# A minibinder against methylmalonyl-CoA epimerase

The target is methylmalonyl-CoA epimerase from the Terrabacteria group, an enzyme that interconverts two stereoisomers of methylmalonyl-CoA.

Target sequence: MTSSAEHSRFLPPGDIHHIGIIVPDIAAAVADYRRLGFLAGETTRVPEQNVDIAAIRAGNSWIELMSPIDHDSGLGRFLANRGQGIHHVAYLVDDLRATLAGLAAGGVELIDREPRVGLHGWVIAFIHPRSCAGVLTELVERASTEAGH

Starting binder, 74 residues: MSEKNKKLLDRLKSLYEVVKNMLPGSYKGGEDALEEAIEAIKNRKMPSDETAEIIAKSFGITAEDLKSIVEDAQ

Folding the sequences together gives this model.
């Protein structure tokens, strides 16, 4: 078999890293997920991005709850037009730059053509929903030292 | 308008539709820059230098690309 380097340029993204969920009331949503048996982290307010967020561990993945602080912008427009629910899905990748290059060569419409640092400090890139069956899709590079120390 | 520039203009418009529903800080000033650029092109003029720089940095559509679109819109 050929080297893994050539296969990695065209290999699909791996496991789901997280699902981002927009809700109008983050405290109520946290309570809903706790009732399902999940352990939810603390809600964090990020005023510069107009969002309250909470991370919920789901096996090896995360549920990222998001609620707009001010409903007149960004996520507030999404909530008003689309309702609460899944905003985006994120997949783990081992080599984000190589993955983006392969996807672009295959005609995938990227929002981010190069890796960048996202809200949680993860190395990420977004794919245009037009290339993802209408679902805003994120790629997250696997951290070599994600053990939480 | 050339096929290349039609695709670039479509890309600007589709990016605006996506970015306006994302977190405001995800593309530092990108929503406003995309809106300004689209409106400027509709009026057959260049957006400001600041807007062109934001679009190039965030989305890789260069000032030269924008100028080409504007000139084709004449």
């Amino acid at each position: 078999m050929t080297s893994s380097a050539e296969h990695s340029r065209f290999l699909p993204p791996g496991d789901i890293h997280h699902i981002g969920i927009i809700v109008p009331d983050i405290a109520a949503a946290v309570a809903d997920y706790r009732r399902l048996g999940f352990l939810a982290g603390e809600t964090t307010r990020v005023p510069e991005q107009n969002v309250d967020i909470a991370a919920i561990r789901a096996g090896n993945s995360w549920i990222e709850l998001m609620s707009p602080i001010d409903h007149d912008s960004g996520l507030g427009r999404f909530l008003a037009n689309r309702g609460q629910g899944i905003h985006h899905v994120a997949y783990l990748v081992d080599d984000l730059r190589a993955t983006l290059a392969g996807l672009a060569a295959g005609g995938v419409e990227l929002i981010d053509r190069e890796p960048r640092v996202g809200l949680h400090g993860w190395v990420i890139a977004f794919i245009h929903p037009r290339s993802c069956a209408g679902v805003l899709t994120e790629l997250v590079e696997r951290a070599s030292t994600e053990a939480g120390h | 308008m050339s096929e290349k520039n039609k695709k670039l203009l479509d890309r600007l418009k589709s990016l605006y539709e996506v970015v306006k529903n994302m977190l405001p800080g995800s593309y530092k000033g990108g929503e406003d820059a995309l809106e300004e650029a689209i409106e400027a092109i509709k009026n057959r003029k260049m957006p400001s230098d600041e807007t062109a720089e934001i679009i190039a940095k965030s989305f890789g559509i260069t000032a030269e690309d924008l100028k080409s679109i504007v000139e084709d819109a004449q």

The site on the target combines nonpolar residues, including Leu75, Phe78, Ile111, Phe126 and Leu136, with polar and charged ones such as Gln49, Arg77, Asp112, Arg116 and His128. All structures and binding outcomes here are computed, and none is measured. Each step mutates the baseline, the best design so far.

## Helix 1 and the loop that follows

Q: Does the binder gain or lose affinity on changing arginine 11 to isoleucine and leucine 23 to serine?

A: It loses predicted affinity, and the starting design remains the baseline. There, binder Arg11 hydrogen-bonds to the backbone of target Leu110, despite the like charge of target Arg113 nearby, and binder Leu23 rests against target Gln49, Val51 and Leu75. The variant cannot be placed reliably on the target, so its contacts are unknown, and either mutation could be responsible.

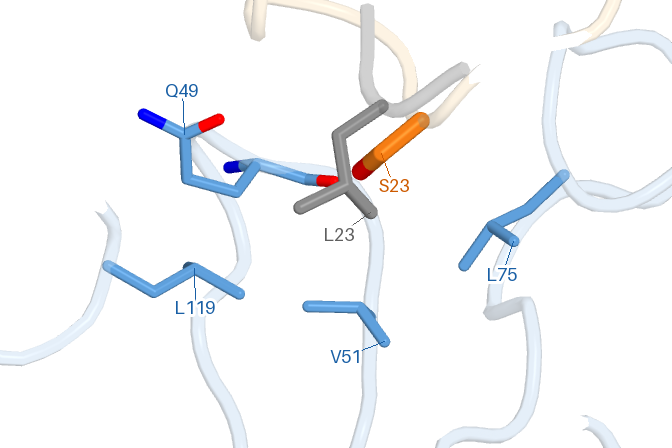
Leucine 23 to serine, with the old side chain gray, the new one orange, and target Gln49, Val51, Leu75 and Leu119 blue. Here and below, any dashes link polar atoms that lie close in one sampled model; only those that persist from model to model count as bonds in the text.

Q: Does changing lysine 20 to arginine give a binder that outperforms the baseline?

A: Yes, by a large predicted margin, and it becomes the baseline. The local contacts do not explain this: binder Lys20 has a backbone hydrogen bond with target Arg77, which Arg20 only grazes. Nearby, binder Met22 takes over from Asn21 in bonding to target His87, and binder Leu23 settles against target Phe126 and Leu136. This rearrangement may be the source of the gain.

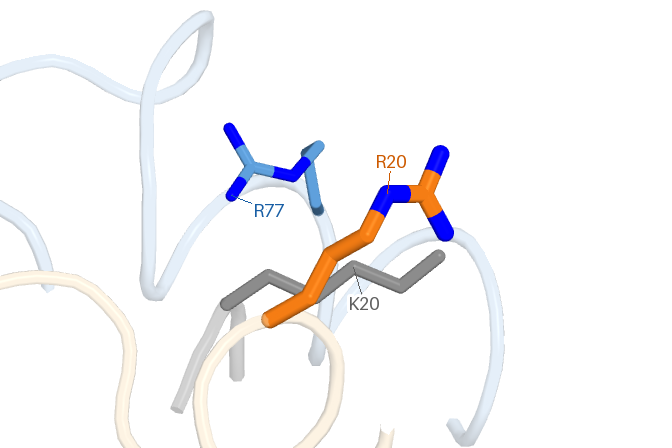
Lysine 20 to arginine, beside target Arg77.

Q: Is it true that changing proline 24 to isoleucine costs some binding?

A: True; predicted binding falls sharply, so proline stays. In the binder's loop, Pro24 lies against target Gly74 and Leu75, whereas Ile24 meets target Met66, His87 and Leu119. Hydrogen bonds from binder Ser14 to target Glu109 and from binder Tyr27 to target Arg116 disappear. The bulkier, branched side chain seems to shift how the binder sits.

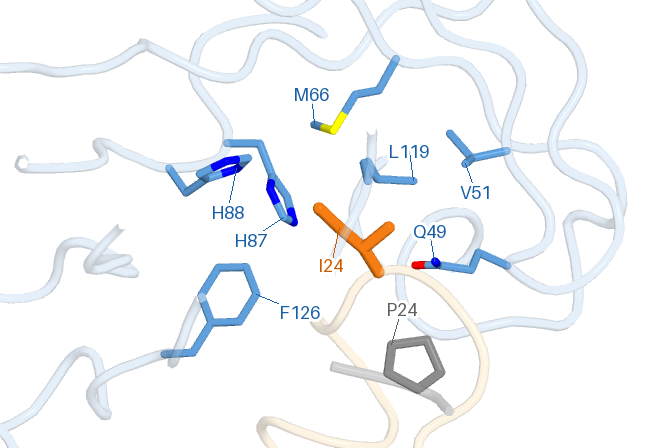
Proline 24 to isoleucine near target Met66, His87 and Leu119, with the old binder laid onto the new pose.

Q: Does affinity rise or fall on changing serine 14 to glycine and leucine 15 to lysine?

A: It is predicted to fall, and neither mutation is kept. Binder Gly14 retains a backbone hydrogen bond to target His128 but gives up serine's bonds to target Glu109 and Arg130. Binder Lys15 touches target Ile111, as leucine does, and adds a bond to its backbone. The cost could come from the lost bonds or from placing a charge against a nonpolar residue.

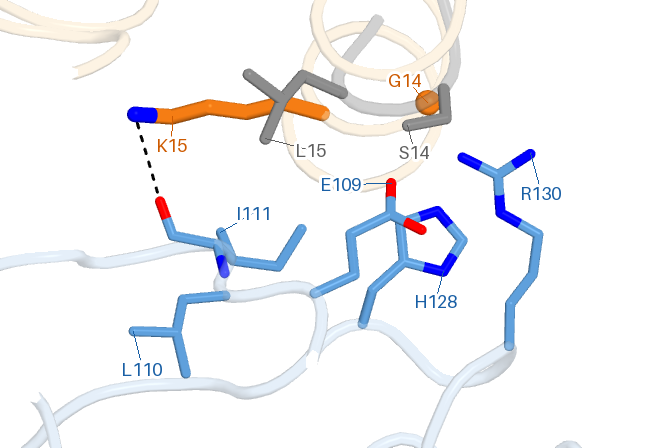
Serine 14 to glycine and leucine 15 to lysine, with target Glu109, Ile111, His128 and Arg130.

Q: Does changing arginine 20 to methionine improve on the baseline?

A: No; it underperforms in the prediction, and arginine stays. Binder Met20 makes a backbone hydrogen bond to target Arg77, as the original lysine does, while binder Ser26 loses its backbone bond to target Arg116. Removing a positive charge near target Arg77 might seem helpful, but it is apparently not enough.

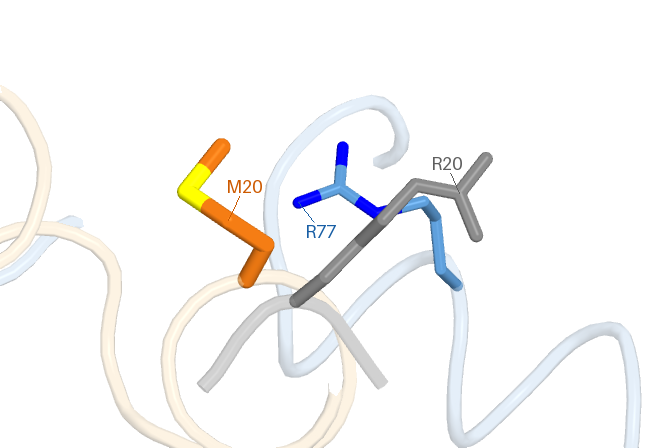
Arginine 20 to methionine, beside target Arg77.

## The loop and its flanking helices

Q: Would changing proline 24 to glycine weaken binding?

A: No; predicted binding is about the same, and the baseline keeps proline. Binder Gly24 only brushes target Gly74, giving up the ring's packing, but binder Arg20 and Asn21 gain contacts with target Arg77 and Phe78, respectively. Alongside the isoleucine result, this suggests that compactness matters more here than the ring itself.

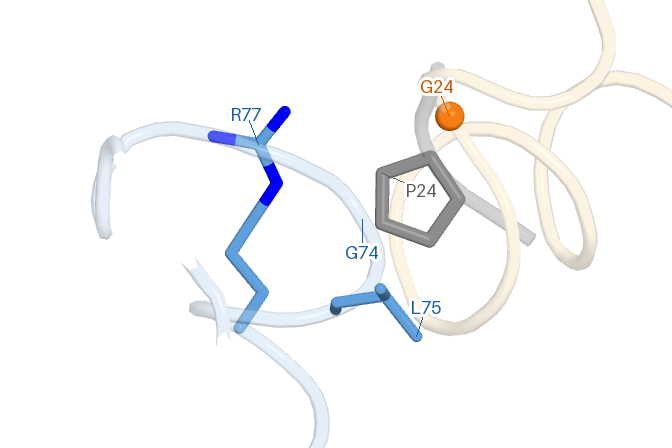
Proline 24 to glycine, with target Gly74, Leu75 and Arg77.

Q: Is affinity gained or lost by changing leucine 23 to phenylalanine?

A: Modelled affinity is lost, so leucine stays. Binder Leu23 sits against target Phe126 and Leu136, but Phe23 moves to target Val51, Met66 and Leu75. Binder Pro24 leaves target Gly74 and Leu75, and binder Met22 loses its bond to target His87. The larger ring appears to displace the loop, and the new contacts do not seem to compensate.

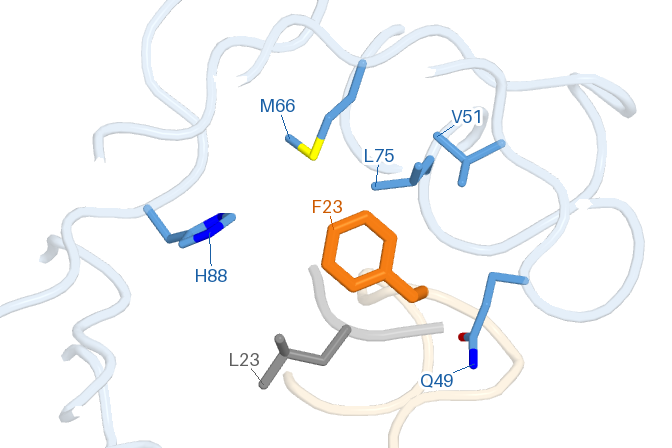
Leucine 23 to phenylalanine near target Val51, Met66 and Leu75, with the old binder laid onto the new pose.

Q: Does the variant changing glycine 30 to glutamine outperform the baseline?

A: Yes; it is predicted to bind better and becomes the baseline. Gly30, in binder helix 2, has no consistent target contact, and Gln30 only just reaches target Arg116. Elsewhere, contacts with target Arg77, Phe78 and Gln49 appear while others with Glu109, Gly74 and Ile111 drop away. Glutamine favors helices more than glycine does, so a steadier helix 2 is one possible explanation.

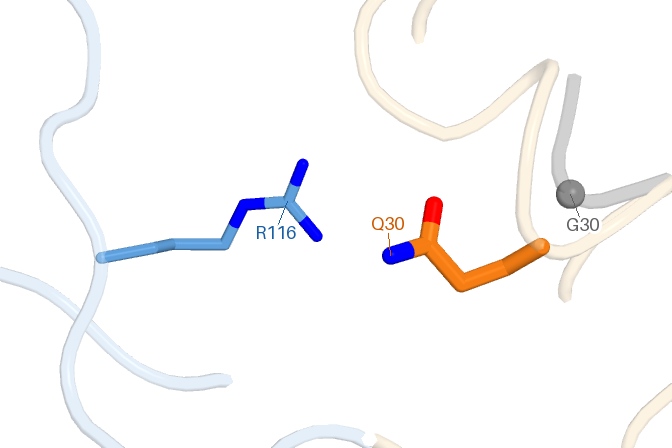
Glycine 30 to glutamine, beside target Arg116.

Q: Is it true that changing arginine 20 to alanine and leucine 23 to isoleucine costs binding?

A: True; computed binding weakens, and both mutations are dropped. Binder Ala20 keeps the backbone bond to target Arg77 but loses arginine's packing against it. Binder Leu23 now touches target Ile111, Phe126 and Leu136, of which Ile23 reaches only Phe126. Both mutations thin the packing, and their effects cannot be separated.

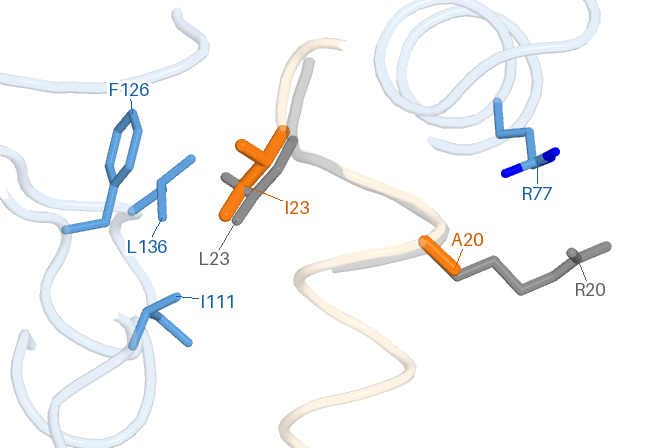
Arginine 20 to alanine and leucine 23 to isoleucine, with target Arg77, Ile111, Phe126 and Leu136.

## Around target Ile111 and His128

Q: Which way does affinity move on changing phenylalanine 59 to arginine?

A: Predicted affinity falls, and phenylalanine stays. From binder helix 3, Phe59 leans on target Ile111. Arg59 keeps that contact, hydrogen-bonds to the same residue's backbone and forms a salt bridge with target Asp112. These additions do not explain the loss, though they may fail to repay the cost of stripping water from a charged group.

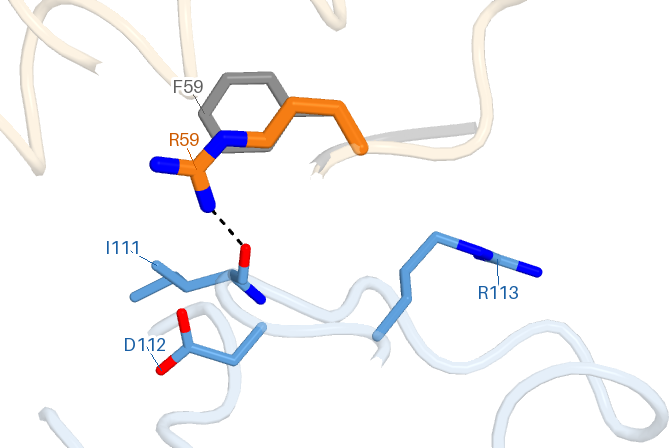
Phenylalanine 59 to arginine, with target Ile111, Asp112 and Arg113.

Q: Does changing serine 14 to phenylalanine beat the baseline?

A: No; it is expected to bind less well and is set aside. Binder Ser14 hydrogen-bonds to target His128 through its hydroxyl. Phe14 bonds there through its backbone instead and lies against target Arg130. A large ring may fit poorly on this polar edge of the site.

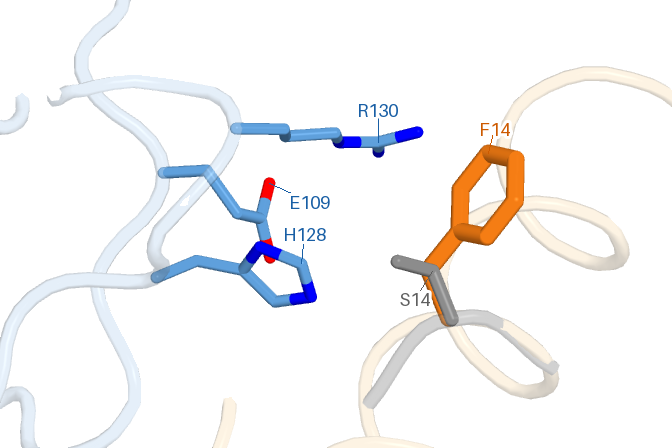
Serine 14 to phenylalanine, with target Glu109, His128 and Arg130.

Q: With binder Gln30 now in place, would changing leucine 23 to phenylalanine cost binding?

A: Yes; predicted binding drops again, and leucine stays. This time binder Phe23 keeps leucine's partners, target Ile111, Phe126 and Leu136, and adds a bond between its backbone and that of target Leu75. The contacts offer no clear reason for the loss, but both results suggest that leucine's size and shape fit better.

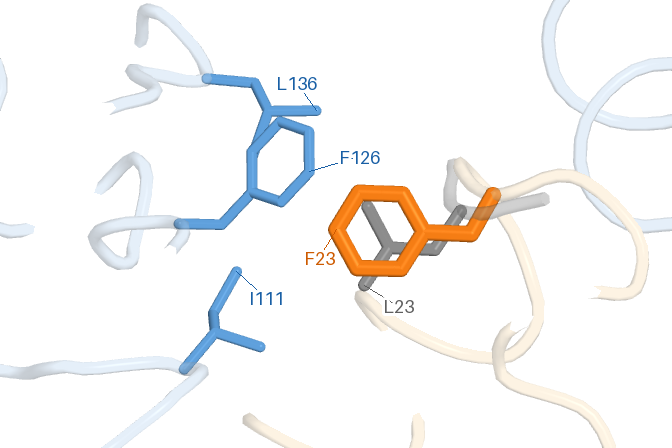
Leucine 23 to phenylalanine, with target Ile111, Phe126 and Leu136.

## The face formed by helix 1 and the loop

Q: Does the binder gain or lose affinity on changing leucine 15 to alanine and glycine 25 to aspartate?

A: It gains predicted affinity, and both mutations enter the baseline. Binder Ala15 only skims target Ile111, where leucine makes fuller contact, while binder Asp25 nestles against target Gln49 and Asn50, which glycine hardly reaches. Binder Tyr27 replaces Leu23 against target Ile111, and binder Glu31 loses its salt bridge to target Arg77. Aspartate plausibly suits its polar neighbors, but neither mutation can be credited alone.

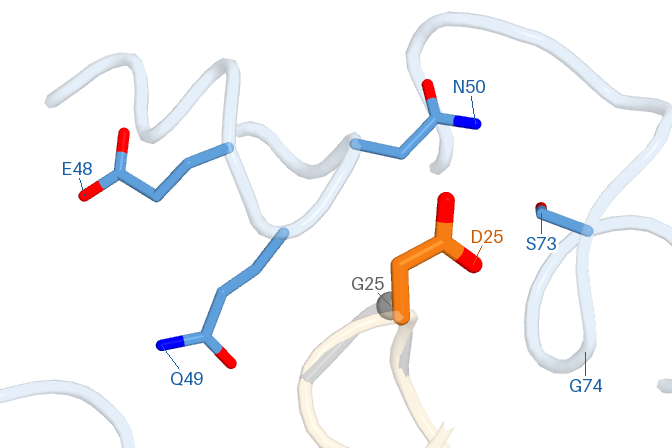
Glycine 25 to aspartate, with target Glu48, Gln49 and Asn50.

Q: Does changing serine 14 to glycine and arginine 20 to leucine improve on the baseline?

A: No; predicted binding is on par, and the baseline stands. Binder Gly14 holds target His128 through its backbone bond alone. Binder Leu20 preserves arginine's packing and backbone bond with target Arg77 without the like charge. Both mutations may be harmless, or their effects may cancel.

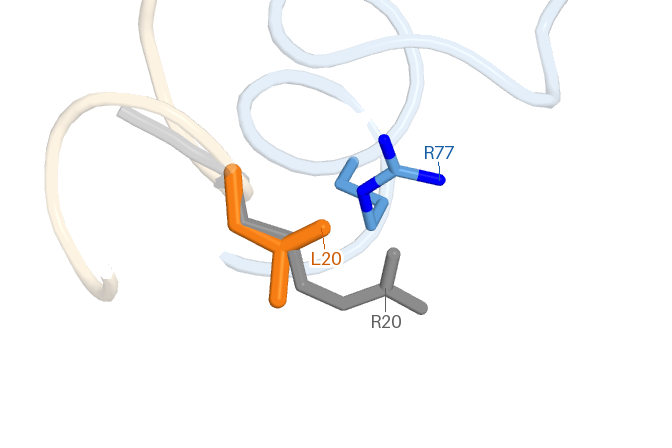
Arginine 20 to leucine, beside target Arg77.

Q: Is it true that changing tyrosine 27 to valine sacrifices binding?

A: True; the predicted loss is large, and tyrosine stays. Binder Tyr27 fits against target Ile111, Asp112, Arg116 and Phe126 and hydrogen-bonds to Asp112 and Arg116. Val27 makes no lasting contact, and binder Ser26 also loses its bond to target Arg116. This mixed patch seems to need tyrosine's long, flat side chain and polar tip.

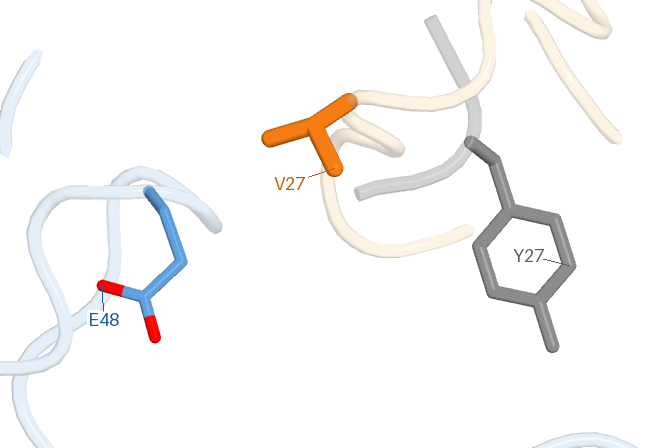
Tyrosine 27 to valine, with target Glu48 and the old binder laid onto the new pose.

Q: Does affinity rise or fall on changing serine 14 to proline and methionine 22 to tryptophan?

A: Computed affinity falls, so neither mutation is kept. Binder Pro14 loses the hydroxyl bond to target His128 and picks up target Arg130. Binder Trp22 retains methionine's contacts with target Phe78, His87 and Leu136 and adds Arg82 and Pro129. Proline may strain helix 1, or tryptophan may crowd the site; the contacts do not settle it.

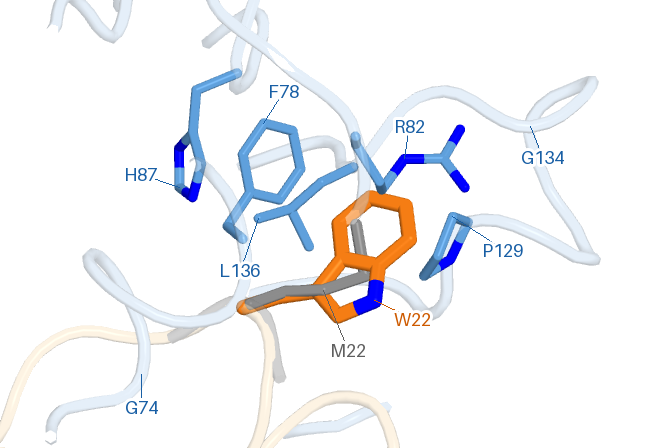
Methionine 22 to tryptophan, with target Phe78, Arg82, His87, Pro129 and Leu136.

## The whole interface

The best design combines leucine 15 to alanine, lysine 20 to arginine, glycine 25 to aspartate and glycine 30 to glutamine. It is predicted to bind far better than the start, with a confidently modelled interface.

Final binder: MSEKNKKLLDRLKSAYEVVRNMLPDSYKGQEDALEEAIEAIKNRKMPSDETAEIIAKSFGITAEDLKSIVEDAQ

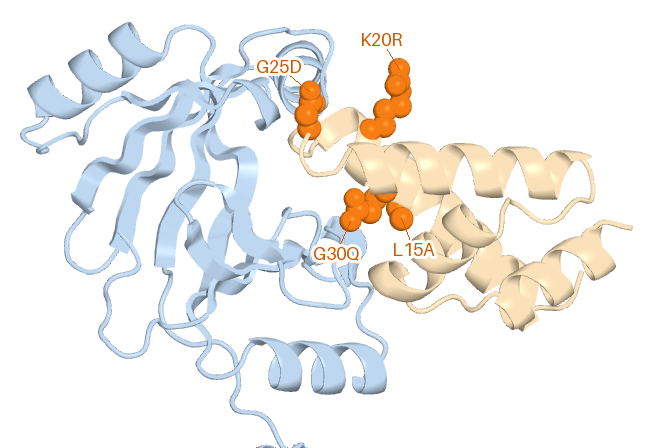
The final complex, with the target pale blue, the binder pale orange and the side chains that differ from the start as orange spheres.

The predictions favor an interface built around binder Tyr27, which packs and hydrogen-bonds at target Asp112 and Arg116. Nonpolar binder residues support it: Leu23 on target Phe126 and Leu136, Met22 on target Phe78 and Leu136, and Val18 and Phe59 on target Ile111.

Elsewhere on the binder, they favor a small residue at 14, proline or glycine at 24, glutamine at 30, and Ala15 paired with Asp25. At 20, facing target Arg77, arginine does better than lysine or methionine, though leucine keeps pace when paired with Gly14.

They disfavor shrinking Tyr27 to valine, adding bulk at 14, 23 or 24, and putting arginine at 59, even where the replacement makes more contacts.